# Mutations in a minibinder designed against bacterial S23 ribosomal protein

The target was the bacterial S23 ribosomal protein.

Target sequence: MKITSFTDLDVWKKGREIRIEIYKLCKTLPREEKFVLIDQMKRAAISVTANIAEGFGRYHFKENIQFLRMARGSLYELLDHLITCKDQNFIKEESFKKIEDIIYTNIKMINQFIKYLNGRENTKGN

Starting binder sequence: MTLEEIEKLAKEAANELLKYVALASDAEDDPDGSEEEYNYYMGKADGYDAFYRALLKILRDNQ

Predicted structure:
Amino acid sequence: MKITSFTDLDVWKKGREIRIEIYKLCKTLPREEKFVLIDQMKRAAISVTANIAEGFGRYHFKENIQFLRMARGSLYELLDHLITCKDQNFIKEESFKKIEDIIYTNIKMINQFIKYLNGRENTKGN
Amino acid sequence: MTLEEIEKLAKEAANELLKYVALASDAEDDPDGSEEEYNYYMGKADGYDAFYRALLKILRDNQ
């Protein structure tokens, strides 16, 4: 039996929300951005949820932390791409703020969890 | 108890763990927060983490 229940985890659900919003945004971007900006945004959004899911079910603190760090890296990459979208007038201010807020919420959840896991590993409970 | 039931419990424990981690962190960052509040939330988080990881071990050992 595989562990397949990560979809009920709040940290994963927030990442899924981001992925949905990024895909919606990408549909509205200029066609000439398809092969660079759009591709990079979609890859980063997929990596957020994939890395959170991969970390779920990892018994060892170090493995869980490693995947959470990768998910966080993808979230920061998305923030940079959103700034690019704003600079190029590809996104309305309202949509930018919405997606930015969701991303920061997901980063906060991940940071809190990494800090906790680091504390658990340092007590030799791992 | 079935492996499906154990998986459901592990998911629930993970969500409780995440909840209390967030509460402990917020209490730590709150200028009006108390050490007693922080310790309560951390104790809950530690309990759910231990439970969660025990359930993960059972699931891994039976797959």

All structures and binding effects described here were computed, and none was measured.

(1) The binder mutation L18E gave a predicted gain over the starting design. The leucine, in the binder's first helix, had rested against target V11 and F113. Glutamate kept the F113 contact, reached target L9 and D10, and hydrogen-bonded to the backbone of D10 and V11. These two residues begin a target helix, where exposed backbone NH groups suit a carboxylate, which probably outweighed repulsion from the D10 side chain. This variant became the current lead.

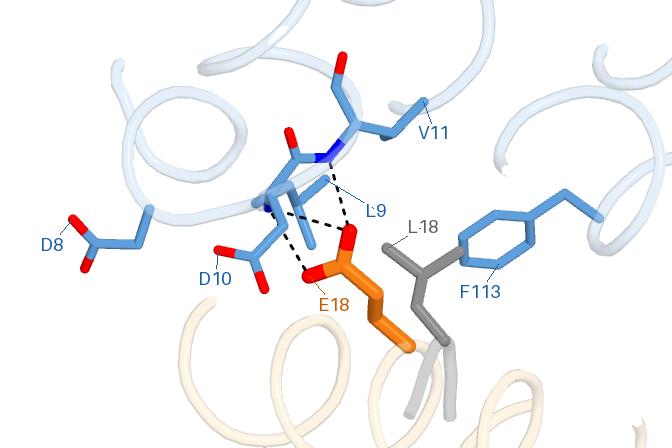
Binder mutation L18E, with the old side chain in gray, the new one in orange, and target D8, L9, D10, V11 and F113 in blue. The close-ups each come from a single predicted structure, whose polar contacts are dashed; a bond that most other predictions lack is treated as absent in the text.

(2) R53K, in the binder's second helix, made a poorer predicted binder than the current lead. Arginine had hydrogen-bonded to the backbone of target R58 and Y59 and lain against Y59 and F61. Lysine made no lasting contact, and binder L56 also left target G57 and Y59. Positive charge alone was apparently insufficient without arginine's flat guanidinium group and its several hydrogen-bond donors.

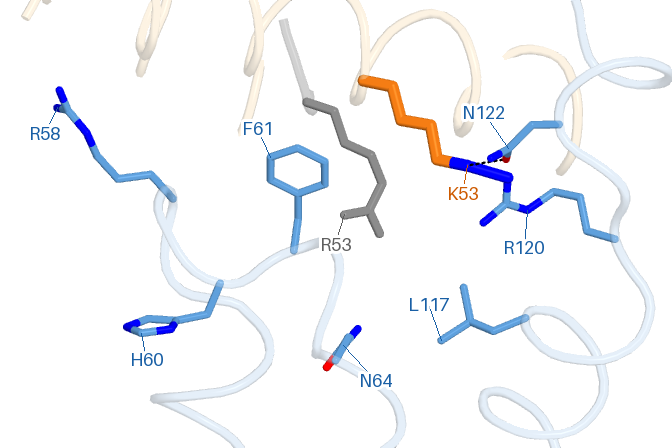
R53K, shown with target R58, H60, F61 and N64.

(3) With E18K, computed binding went down sharply. The variant could not be placed reliably on the target, so its contacts were unknown. Lysine cannot accept the hydrogen bonds that glutamate received from the backbone of target D10 and V11, and any attraction to the acidic D10 side chain seemingly failed to compensate.

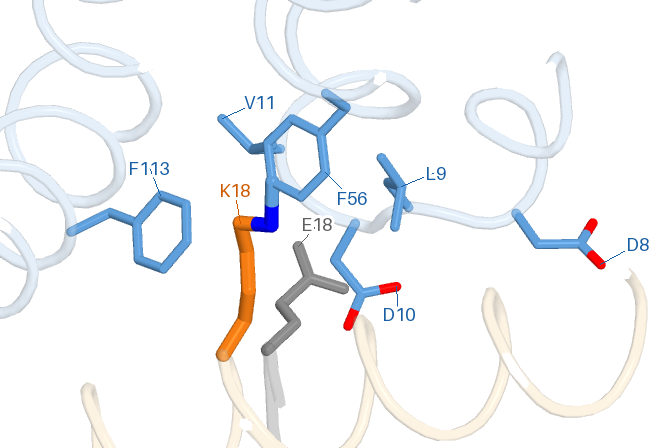
E18K, shown with target L9, D10, V11, F56 and F113.

(4) A14W produced a large predicted loss. Alanine, in the first helix, had sat against target L9, whereas the tryptophan variant had no dependable binding arrangement. The bulky indole ring may have been too large for a place where the two proteins approached closely.

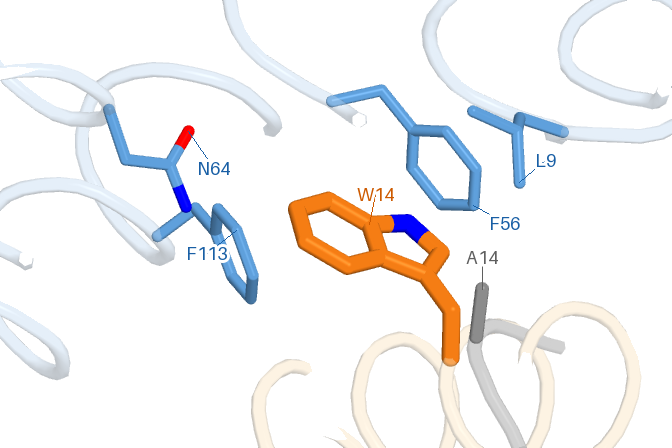
A14W, shown with target L9, F56, N64 and F113.

(5) The pair E18K and D46E was computed to be strongly unfavorable, and it yielded no trustworthy model of the complex. In the current lead, binder D46 on the second helix had hydrogen-bonded to target Y116 and formed a salt bridge with R120. E18K alone had already caused a large predicted loss, so the effect of lengthening the acid at position 46 could not be judged.

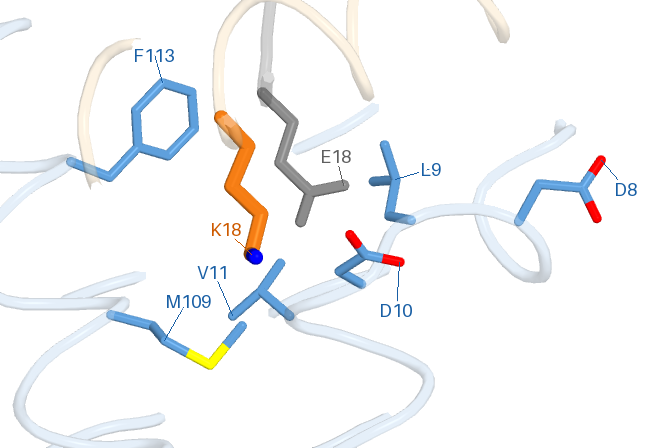
E18K from the double variant, shown with target D10, V11, M109 and F113.

(6) Y52L and R60A together made a better predicted binder. In the second helix, tyrosine had contacted target F56 and hydrogen-bonded to its backbone, while leucine had no persistent partner. Alanine at position 60 still touched target Y59, as arginine had, and binder A14 gained a contact with target F6. These changes did not clearly explain the gain, and neither mutation could be credited alone. Both joined L18E in the current lead.

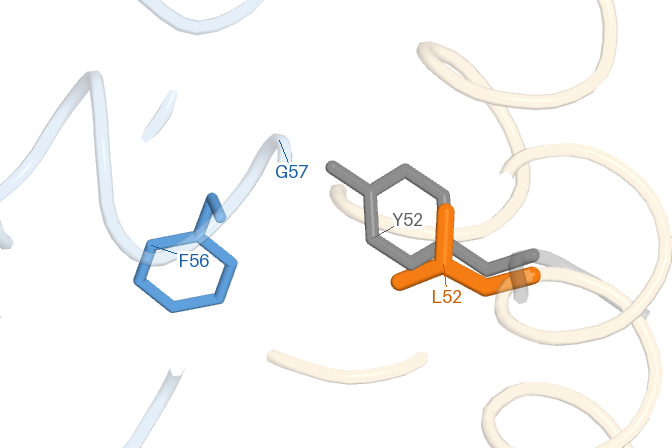
Y52L, shown with target F56 and G57.

(7) R53V sent computed binding steeply down. Valine only grazed target Y59, giving up arginine's hydrogen bonds to the R58 and Y59 backbone and its contact with F61. Binder L56 also lost target G57. A short, nonpolar side chain presumably lacked both the reach and the donors needed to hold this target loop.

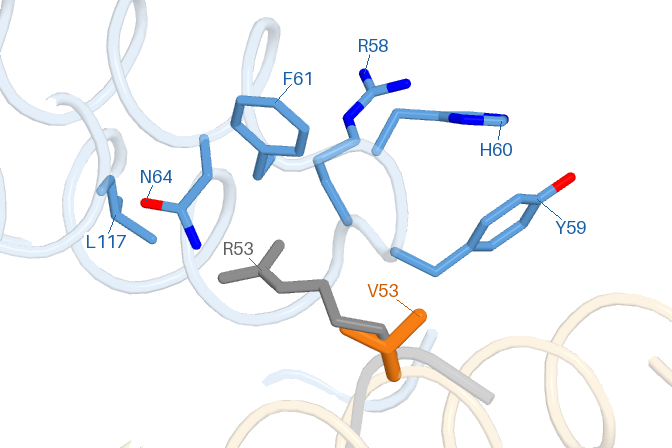
R53V, shown with target R58, Y59, H60 and F61.

(8) Combining L17M with E18F led to a large predicted loss. Binder L17 had lain against target F113 and Y116, next to the backbone hydrogen bonds made by binder E18. No reliable placement emerged for the variant. Phenylalanine's inability to accept those bonds was a plausible cause, although methionine may also have contributed.

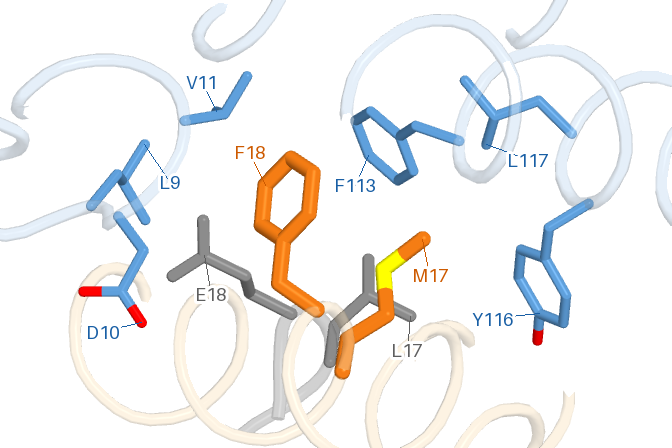
L17M and E18F, shown with target D10, V11, F113 and Y116.

(9) A10I, in the first helix, was computed to be unfavorable. Alanine had only brushed target F6, whereas isoleucine settled against target F56. One helical turn away, binder A14 also switched from target F6 to F56. The larger side chain may have nudged the helix out of a better fit, despite adding a hydrophobic contact.

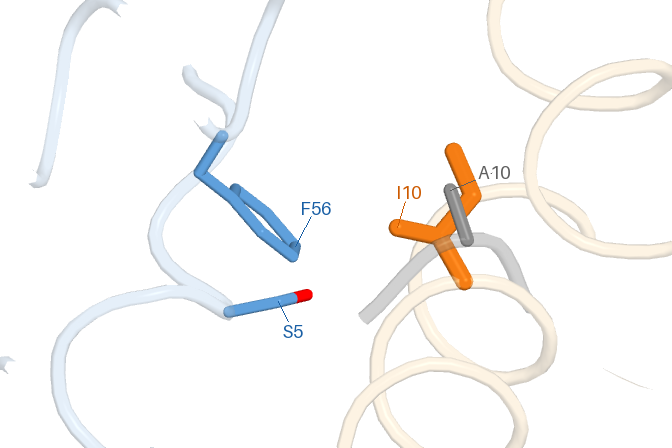
A10I, shown with target S5 and F56.

(10) The variant carrying M42V and R53D was a much poorer predicted binder. Valine, in the second helix, lost methionine's contact with target Y116. Aspartate formed a salt bridge with target K124 in place of arginine's interactions with R58, Y59 and F61. Binder A14 and D49 also lost their packing with target F6 and Y116, respectively, and binder S25 lost its hydrogen bond to target Q112. The result fitted a need for arginine at position 53, but the share due to M42V was unresolved.

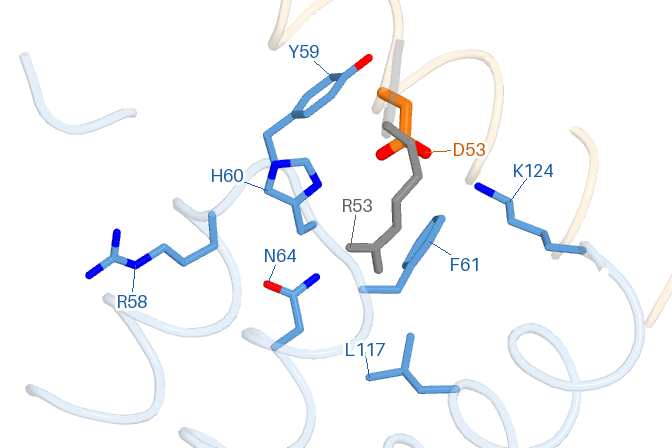
R53D, shown with target R58, Y59, F61 and K124.

(11) E18L, which restored the starting residue, caused a large predicted loss. Leucine nestled among target L9, V11, F56 and F113 but could not hydrogen-bond to the D10 and V11 backbone. Binder K11 lost target S5, while binder N15 gained target L9 and binder D26 formed a salt bridge with target K108. As in the first variant, the backbone hydrogen bonds appeared to be worth more than hydrophobic packing at this position.

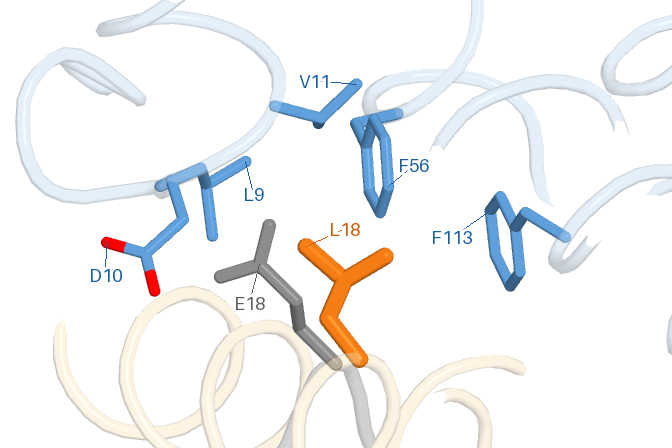
E18L, shown with target L9, D10, V11, F56 and F113.

(12) Computed binding went down with E18V and E28S. Valine touched target L9 and F56 but lacked glutamate's backbone hydrogen bonds. Serine, farther along the first helix, gave up a salt bridge with target K115. Binder R53 also lost its hydrogen bond to target Y59. Either mutation could have contributed, and the contacts did not explain why the loss was smaller than with E18L.

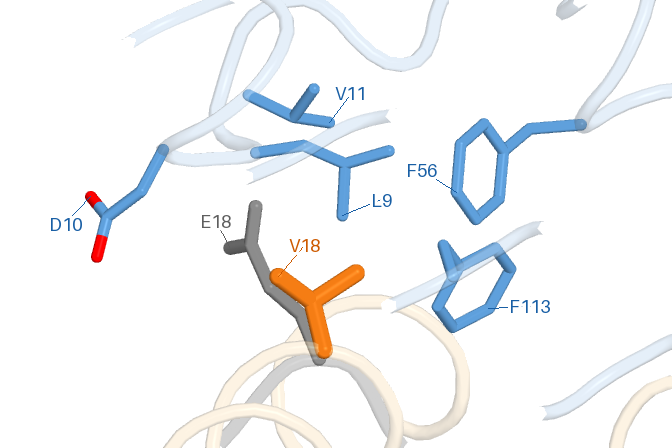
E18V, shown with target L9, D10, V11, F56 and F113.

(13) E18Y was computed to be highly unfavorable. Tyrosine lay against target L9, V11 and F113, and binder A14 moved from target F6 to F56. The hydroxyl did not reproduce the hydrogen bonds to the backbone of target D10 and V11, again suggesting that this site favored a carboxylate.

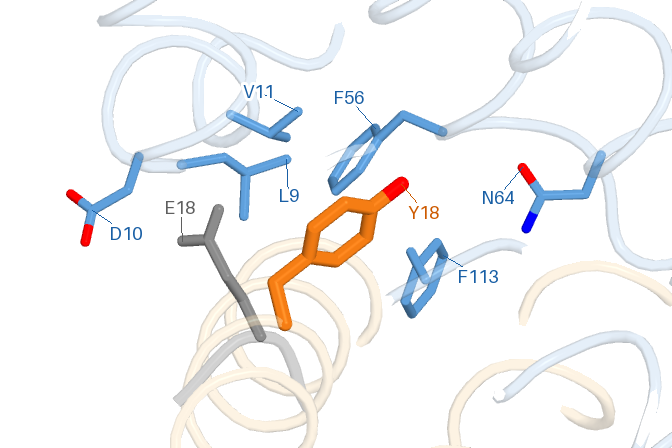
E18Y, shown with target L9, D10, V11, F56 and F113.

(14) With E35K, computed binding went up. Neither glutamate nor lysine at this second-helix position made a sustained contact with the target. The only new interaction was a hydrogen bond from the backbone of binder D46 to target R120. An indirect effect on charge balance or helix position was possible, but the contacts did not establish a cause. E35K was carried into the current lead.

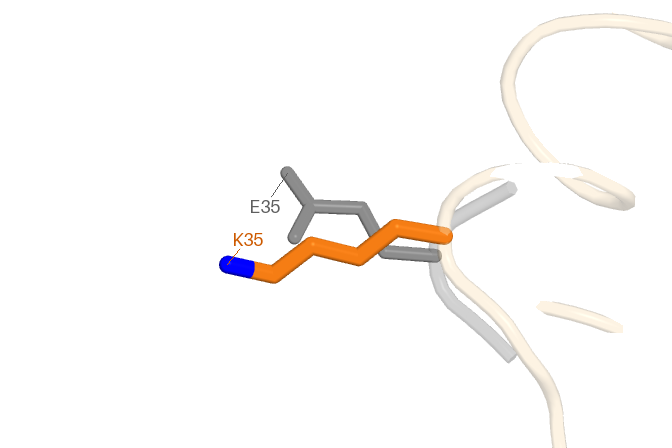
E35K, with no target residue near enough to be drawn.

(15) A10S with N15G gave a large predicted loss. Both first-helix positions had been marginal to the interface. Serine lost alanine's faint contact with target F6, and glycine only skimmed target L9, where asparagine had skimmed D8 and L9. Binder A14 also lost target F6. Such small changes hardly accounted for the outcome. Serine and especially glycine favor helices less than the residues they replaced, so a less stable helix was one possible reason.

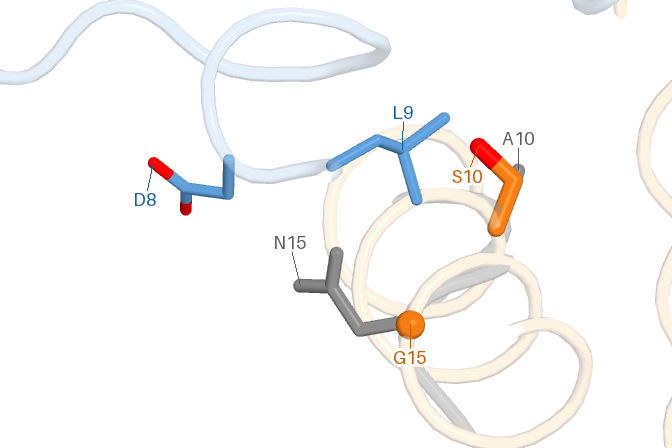
A10S and N15G, shown with target D8 and L9.

(16) N15R and D26Q left computed binding essentially unchanged. Arginine contacted target D8 and hydrogen-bonded to its backbone, but it also approached the positively charged target K13. Glutamine, later in the first helix, lost aspartate's slight contact with target Q112. The new bond and the repulsion may have offset each other. Neither mutation was kept.

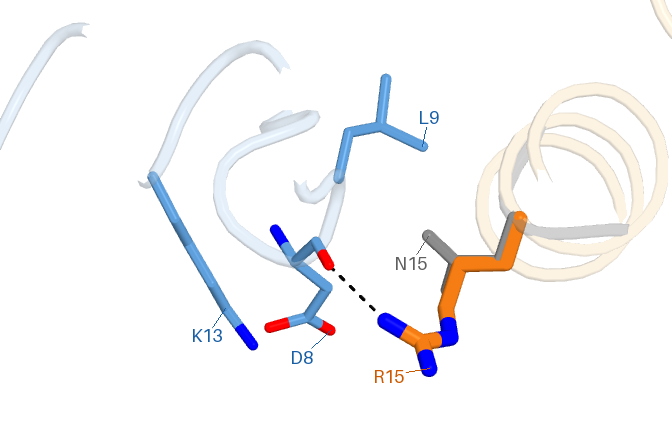
N15R, shown with target D8, L9 and K13.

(17) A14V together with D26L made a poorer predicted binder. Valine met target G57 and Y59 instead of F6, and leucine met target D10 and M109 instead of brushing Q112. The binder shifted on the target, bringing its E7 and A10 to target Y59, while its E18 lost the hydrogen bond to the target D10 backbone. The new contacts apparently did not make up for the displaced ones, though the shift could not be assigned to either mutation.

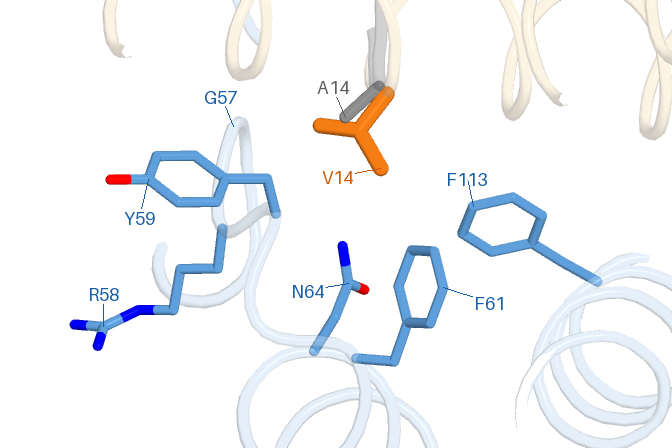
A14V, with the previous binder overlaid on the new pose, shown with target G57, R58, Y59 and F61.

The best design overall carried L18E, E35K, Y52L and R60A. It was a far better predicted binder than the starting design, and its interface was modelled with confidence.

Final binder sequence: MTLEEIEKLAKEAANELEKYVALASDAEDDPDGSKEEYNYYMGKADGYDAFLRALLKILADNQ

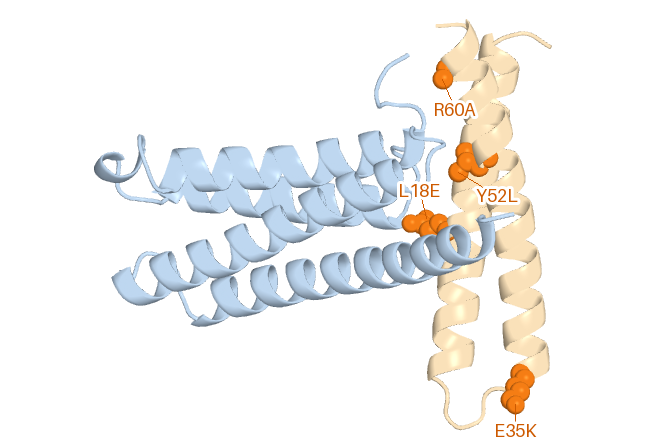
The final complex, with the target in pale blue, the binder in pale orange, and side chains that differ from the start as orange spheres.

The predictions favored a binder that engaged the target's backbone at two sites. Glutamate at binder position 18 accepted hydrogen bonds from target D10 and V11 despite the nearby negative charge, and every variant with a basic, aliphatic or aromatic residue there fared worse. Arginine at binder position 53 donated hydrogen bonds to target R58 and Y59, and even lysine was a poorer substitute.

Around these sites, nonpolar binder residues L17, V21, M42 and A45 covered the patch formed by target F113 and Y116, while binder L56, K57 and A60 lay against target Y59. Salt bridges joined binder K11 to target D8, binder E28 to target K115, and binder D46 and D49 to target R120. None of these binder positions was mutated alone, so their individual importance remained uncertain.

The predictions also favored lysine at binder position 35 and the pairing of L52 with A60, for reasons the contacts left open. In the first helix, they favored keeping alanine at positions 10 and 14, and they disfavored variants with added bulk there or with serine at 10 combined with glycine at 15.